# Stepwise substitutions in a nanobody against an Exiguobacterium regulator

The target was a helix-turn-helix transcriptional regulator from Exiguobacterium.

Target sequence: MVSTKNQTLIELRKSLEMNQEEFGNYLGVAKSTVSYWENGGTPSGKRIVDVSRKLGLNFGKYFFGNHVQES

Starting nanobody, numbered sequentially along the chain: QVQLQESGGGLVQAGGSLRLSCAASGRSFRAYTFGWFRQAPGKEREFVAAINGLSGSTKYVDSVKGRFTISRDNSKNTVYLEMNSLKPEDTAVYYCGARWGIGGDPEDPSDYDYWGQGTQVTVSS

Modelled complex:
């Protein structure tokens, strides 16, 4: 059984030069929550709203949209 | 943790232009919100402009809209303030500030954790 990695979220974290624990602290969530999301888990709608408000952007885009790589 | 160093200040004639730079050193440049503030003698530190580290969204005080542009270069870990159509009222010490995170109120200097030492901008009439 193979879980699908969330490469878009992993790339965001790496672009911020953070490990999972640091990224959790930045988002206001536990390290284990970051690990869950990066391994294909999805946040609740409420969690997406809360994190989006904290970041000032749509956090949901890292989970649900087609992410167009280079064109 | 980030250290900030401003440069580019100086004396310029009214109507002229200057470009301020704020070089950031340390990790996680994109995790910060950066702001430019200014302080004239006898006045409180005033918000000028801010740029959100993740989204790139910008905010300006009304008195500089259309004249000043804040920008960043992630490859150089540097934030810029391009100032055009300068007026004597723009004379001040300009400070670059950085705050951890990208939420909150970019206009409030008390939310900023790190500051440079400032650079003097003097606009002669």
């Amino acid at each position: 059984m193979v879980s699908t990695k969330n490469q878009t979220l992993i790339e965001l974290r790496k672009s911020l030069e953070m490990n999972q624990e640091e990224f959790g602290n930045y988002l206001g969530v536990a390290k284990s929550t970051v690990s869950y999301w990066e391994n294909g888990g999805t946040p609740s709608g409420k969690r997406i709203v809360d994190v989006s408000r904290k970041l000032g952007l749509n956090f949901g885009k890292y989970f649900f949209g087609n992410h167009v790589q280079e064109s | 943790q980030v250290q900030l160093q401003e440069s580019g200040g100086g004396l310029v004639q009214a109507g002229g232009s200057l470009r301020l730079s704020c070089a950031a050193s340390g990790r996680s440049f994109r995790a910060y919100t950066f702001g430019w503030f200014r302080q004239a003698p006898g006045k409180e530190r005033e918000f000028v402009a801010a740029i959100n580290g993740l989204s790139g969204s910008t905010k300006y005080v009304d008195s500089v809209k259309g004249r000043f542009t804040i920008s960043r270069d992630n490859s150089k870990n540097t934030v810029y303030l391009e100032m055009n159509s300068l007026k004597p009222e723009d004379t001040a010490v300009y400070y670059c500030g950085a705050r951890w995170g990208i939420g909150g109120d970019p206009e409030d200097p008390s939310d900023y954790d790190y500051w440079g030492q400032g650079t003097q901008v003097t606009v002669s009439s």

The structures and binding effects here are model predictions, and experiments might show otherwise.

## Step 1: N52P and W100A

For the N52P/W100A variant, predicted binding deteriorated. In the nanobody's CDR3, W100 had packed against the target's M18 and Y26, whereas alanine only grazed Y26. In CDR2, proline lost the faint contact N52 had made with target L55. Lost hydrophobic packing was a plausible cause, though the two substitutions were not separated. The starting sequence remained the working design.

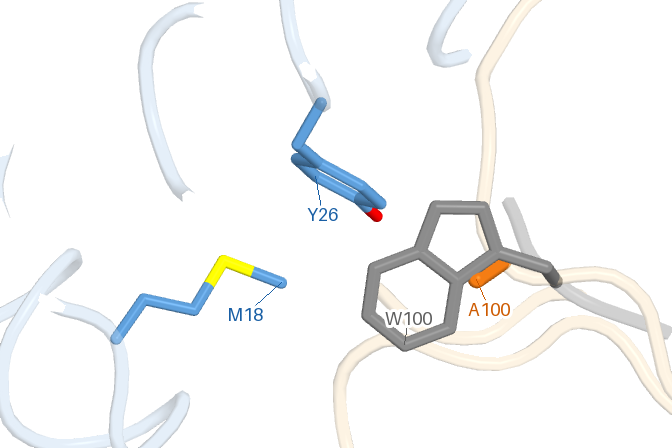
W100A beside target M18 and Y26, with the old side chain gray, the new one orange and target residues blue. Here and below, any dashes link polar atoms that lie close in one sampled model; the text goes by what most predictions agree on, which may be fewer bonds.

## Step 2: A31F

On this prediction, A31F made binding much weaker. A31, in CDR1, had packed against target Y26 and hydrogen-bonded to it through its own backbone. With phenylalanine, the nanobody could not be placed reliably. A backbone held so close to the target probably left no room for a ring, and alanine stayed.

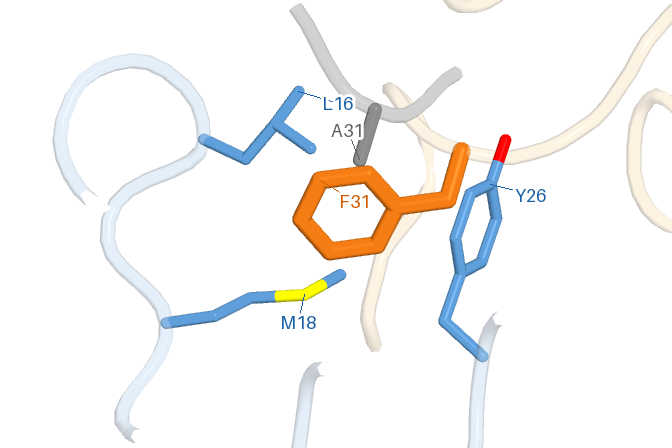
A31F with target L16, M18 and Y26.

## Step 3: R27K

Relative to the working design, R27K probably bound about the same. R27, in CDR1, had formed a salt bridge with target E22 and a hydrogen bond to the backbone of target E17. Lysine kept the bridge and packed against E17 instead, while binder N52 gained a hydrogen bond to target L55's backbone. Either long, positive side chain seemed to serve, and arginine was retained.

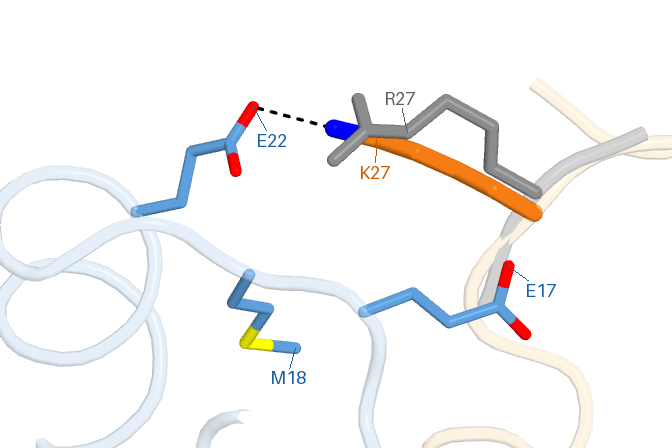
R27K with target E17, M18 and E22.

## Step 4: W100L

The W100L variant outperformed the working design in predicted binding. Leucine packed against target M18 and Y26, as tryptophan had. Elsewhere, binder A31 gained packing against target L16, and binder S55 against target G56. The smaller hydrophobic side chain may have let the neighboring loops settle closer. W100L was carried forward.

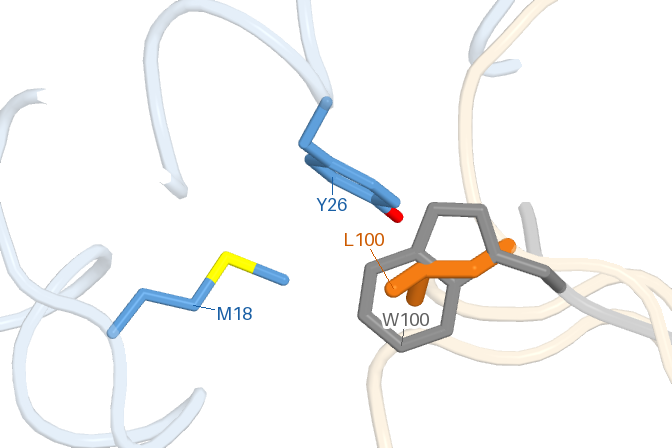
W100L with target M18 and Y26.

## Step 5: S55D and L100I

With S55D and L100I, predicted binding fell sharply. Binder S55, in CDR2, had rested against target G56, and L100 against target M18 and Y26, but the variant had no dependable pose. Aspartate brought a charge that would be costly to bury, and isoleucine branches nearer the backbone than leucine. Either could have spoiled the fit, and neither was kept.

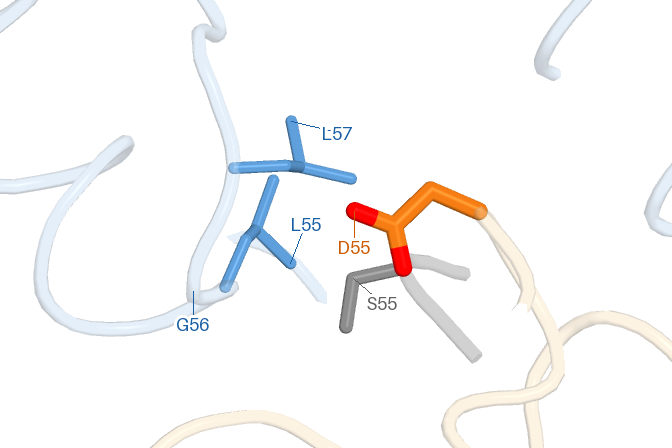
S55D with target L55, G56 and L57.

## Step 6: I102V and G103A

Together, I102V and G103A in CDR3 left predicted binding essentially no different. I102 had shared a backbone-to-backbone hydrogen bond with target Y26 and packed against target Y26, L27, K54 and L55. Valine kept only the L55 contact. Meanwhile, A103 formed a backbone-to-backbone hydrogen bond with K54, which glycine had merely brushed. The gain may have offset the loss, and the working design stood.

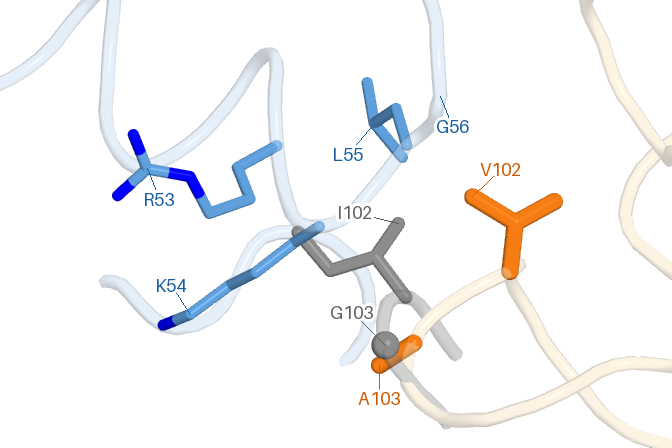
I102V and G103A near target R53, K54, L55 and G56, with the old binder laid onto the new pose.

## Step 7: A31M and S55R

Compared with the working design, A31M with S55R probably bound far worse. Binder A31 had lain against target L16 and Y26, and binder S55 against target G56. With long side chains at both sites, no trustworthy arrangement emerged. Crowding at position 31 would agree with step 2, although arginine could also have been responsible. Both were discarded.

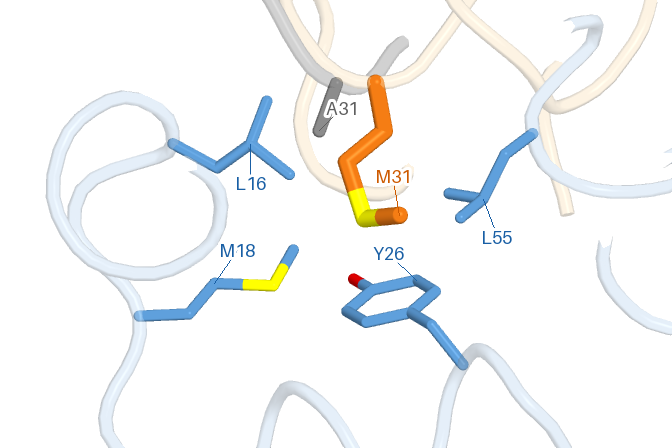
A31M with target L16, M18, Y26 and L55.

## Step 8: R27S and G101W

The R27S/G101W variant underperformed the working design in predicted binding. Short, neutral serine lost R27's salt bridge to target E22 and its hydrogen bond to target E17, although binder S28 gained a backbone hydrogen bond to E17. In CDR3, tryptophan only skimmed target N25, where glycine had skimmed Y26. The pair apparently surrendered a charge interaction for little in return, and it was dropped.

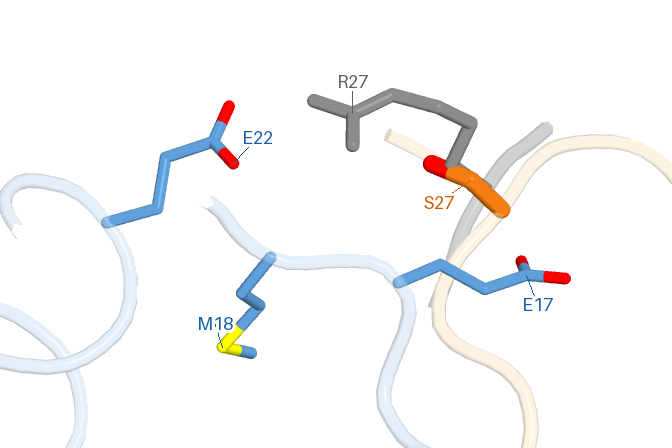
R27S with target E17, M18 and E22.

## Step 9: L54H and G103D

For L54H with G103D, modelled binding deteriorated severely, and the pose became uncertain. Binder L54, in CDR2, had nestled among the target's L12, L16, L55 and L57, an all-leucine patch that would be expected to suit polar histidine poorly. Aspartate at 103 might have paired with target K54, which glycine had lightly touched, but nothing confirmed this. The blame could not be divided, and neither substitution was adopted.

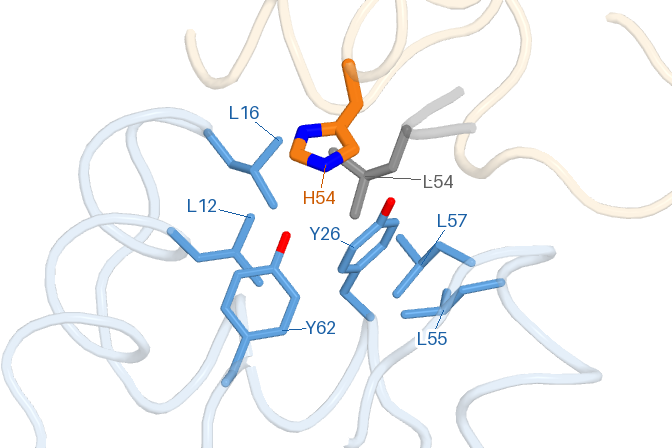
L54H with target L12, L16, Y26, L55, L57 and Y62.

## Step 10: N52L and S57I

On this prediction, N52L and S57I in CDR2 made binding stronger. Binder S57 had made no lasting target contact, whereas isoleucine packed against target G56. Leucine at 52 lost asparagine's faint touch on target L55, and binder R30 gained packing against target L16. The added nonpolar contact may have helped, but neither substitution could be credited alone. Both entered the working design.

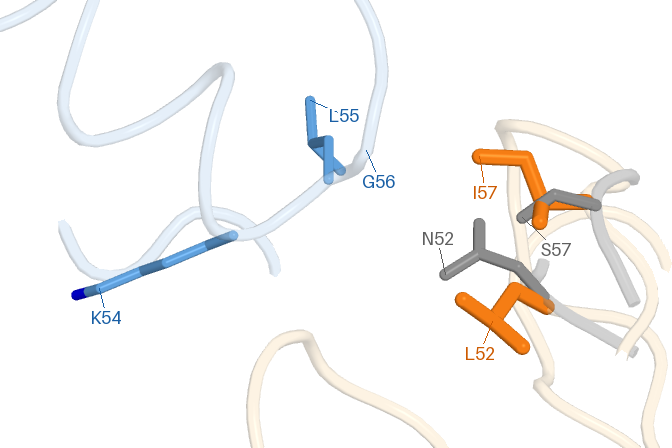
S57I and N52L near target K54, L55 and G56.

## Step 11: S28L and G101R

Relative to the working design, S28L with G101R probably bound much worse. Binder S28, in CDR1, had hydrogen-bonded to the backbone of target L16 and E17. Leucine, lacking a hydroxyl, packed against E17 and M18 instead, while R101 only grazed target N25 and Y26. Binder L54 gained packing on L16, but binder R27 and R30 lost theirs on E17 and L16, respectively. CDR1 may have been unseated, and the pair was rejected.

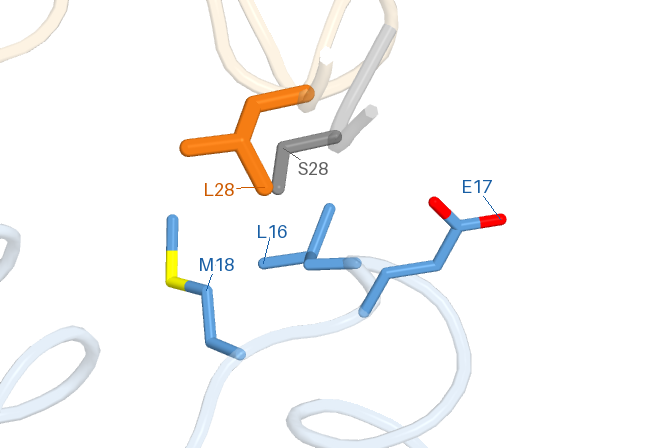
S28L with target L16, E17 and M18.

## Step 12: R27I and S28M

The R27I/S28M variant fell far short of the working design in predicted binding and had no reliable pose. The original side chains had supplied the salt bridge to target E22 and hydrogen bonds to the backbone of target L16 and E17. Nonpolar replacements could offer neither, which plausibly explained the loss. Arginine and serine remained.

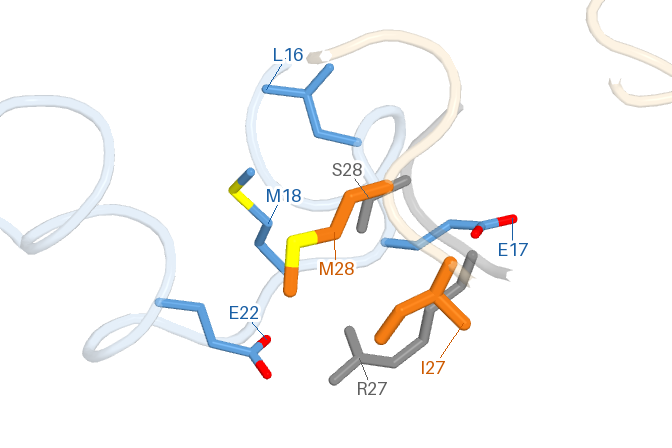
S28M and R27I with target L16, E17, M18 and E22.

## Step 13: S28N

For the S28N variant, binding probably deteriorated. Asparagine preserved the hydrogen bonds to the backbone of target L16 and E17 and added packing against M18. Binder R30 gained a hydrogen bond to target S15's backbone, while binder R27 lost its packing on E17. These contacts did not readily explain the decline, though serine's compactness may have mattered. Serine was kept.

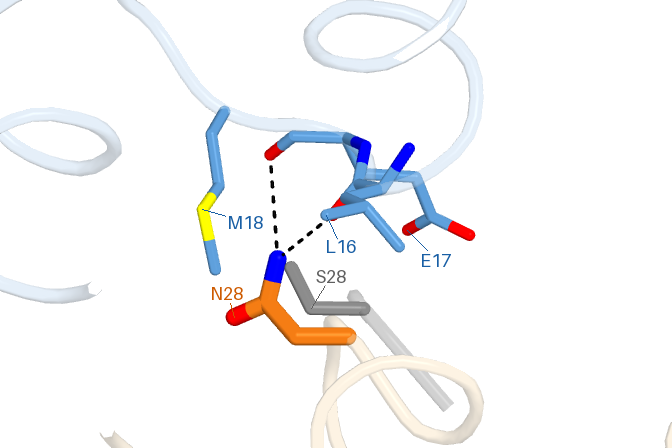
S28N with target L16, E17 and M18.

## Step 14: S28G and L100P

S28G and L100P were predicted to make binding far weaker. Glycine kept only a backbone hydrogen bond to target E17, losing serine's bond to L16. Proline gave up L100's packing on target Y26, and binder I102 came away from target Y26 and L27. Proline's rigid backbone may have reshaped CDR3, but both loops lost contacts. The working design was unchanged.

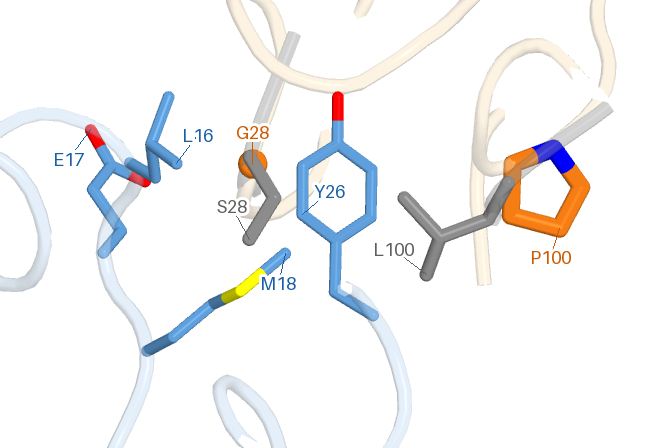
S28G and L100P with target L16, E17, M18 and Y26.

## Step 15: R30V and A31Q

Against the working design, R30V with A31Q probably bound far worse, and its placement was unresolved. Binder R30, in CDR1, had hydrogen-bonded to target S15 and packed on L16, but valine's side chain is short and cannot donate such a bond. Glutamine again enlarged position 31, where alanine had fitted against target L16 and Y26. Either change could have been disruptive, and both were set aside.

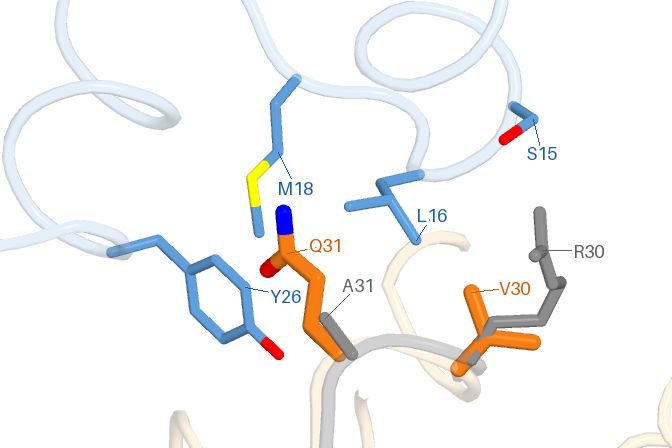
A31Q and R30V near target S15, L16, M18 and Y26, with the variant laid onto the earlier design's pose.

## Step 16: R99L and G103L

The R99L/G103L variant surpassed the working design in predicted binding. L103 packed against target G28 and K54, where glycine had only brushed K54. Binder I102 also reached target V51, and binder L54 gained packing on target L16 while losing it on L57. Position 99, also in CDR3, made no persistent target contact before or after. Broader CDR3 packing was a plausible explanation, though R99L could have helped indirectly. Both were carried forward.

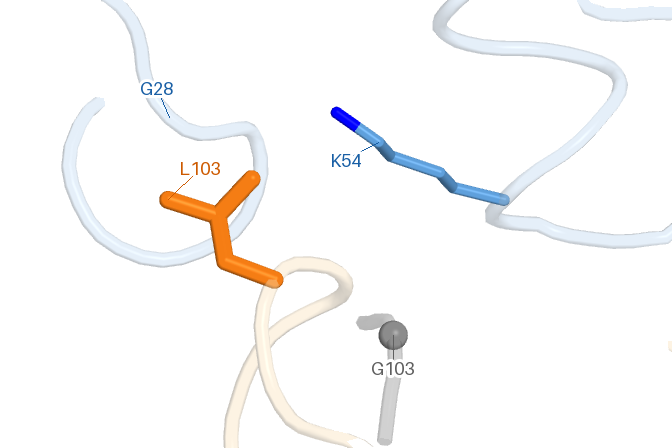
G103L with target G28 and K54.

## Step 17: S55A and I102T

With S55A and I102T, predicted binding deteriorated greatly. Alanine packed on target G56 and L57 but lost serine's hydrogen bond to target L55's backbone. Smaller, polar threonine kept packing on target K54 and L55 but lost Y26, L27 and V51, along with the backbone hydrogen bond to Y26. Binder A31 and L54 also left target L16, the latter regaining L57, and binder L103 left target G28. This widespread loosening probably explained the result, and neither substitution was kept.

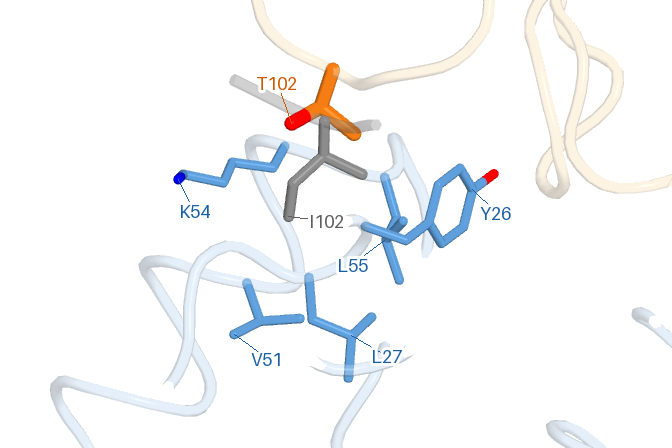
I102T with target Y26, L27, V51, K54 and L55.

## The final design

The best design came from step 16 and carried N52L, S57I, R99L, W100L and G103L. It had a confidently modelled interface and was predicted to bind far better than the starting nanobody.

Final sequence: QVQLQESGGGLVQAGGSLRLSCAASGRSFRAYTFGWFRQAPGKEREFVAAILGLSGITKYVDSVKGRFTISRDNSKNTVYLEMNSLKPEDTAVYYCGALLGILGDPEDPSDYDYWGQGTQVTVSS

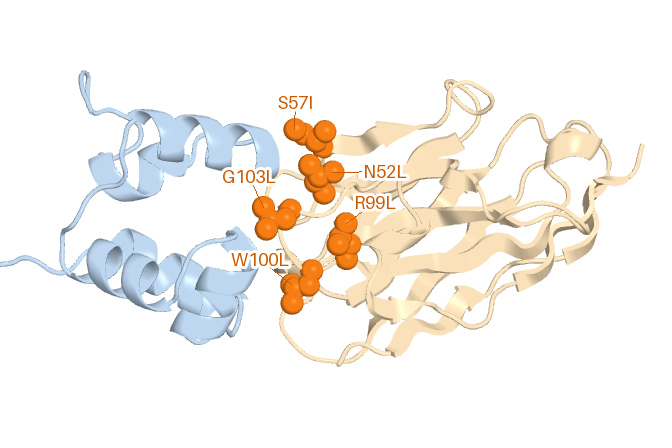
The final complex, with the target pale blue, the binder pale orange and side chains that differ from the start as orange spheres.

## What this target wants from a binder

The predictions favored aliphatic side chains over the target's hydrophobic surface. Binder L54 covered target L12 and L16, L100 met Y26, and I102 spanned Y26, L27, V51, K54 and L55. At the margins, binder I57 packed on target G56, and L103 on target G28 and K54, although each arrived with a partner substitution. Only leucine's advantage over tryptophan at 100 was shown in isolation.

Around the target's polar groups, the predictions favored a long, positive side chain at binder position 27 for target E22, and arginine at 30 for target S15. Serines at binder positions 28 and 55 suited the target's backbone. Alanine at 31 fitted closely against target L16 and Y26.

The clearest things to avoid were bulk at 31 and replacement of serine at 28. Paired substitutions also argued, less conclusively, against polar side chains at 54 or 102, charge at 55, large residues at 101, loss of the charge at 27, and alanine, isoleucine or proline at 100.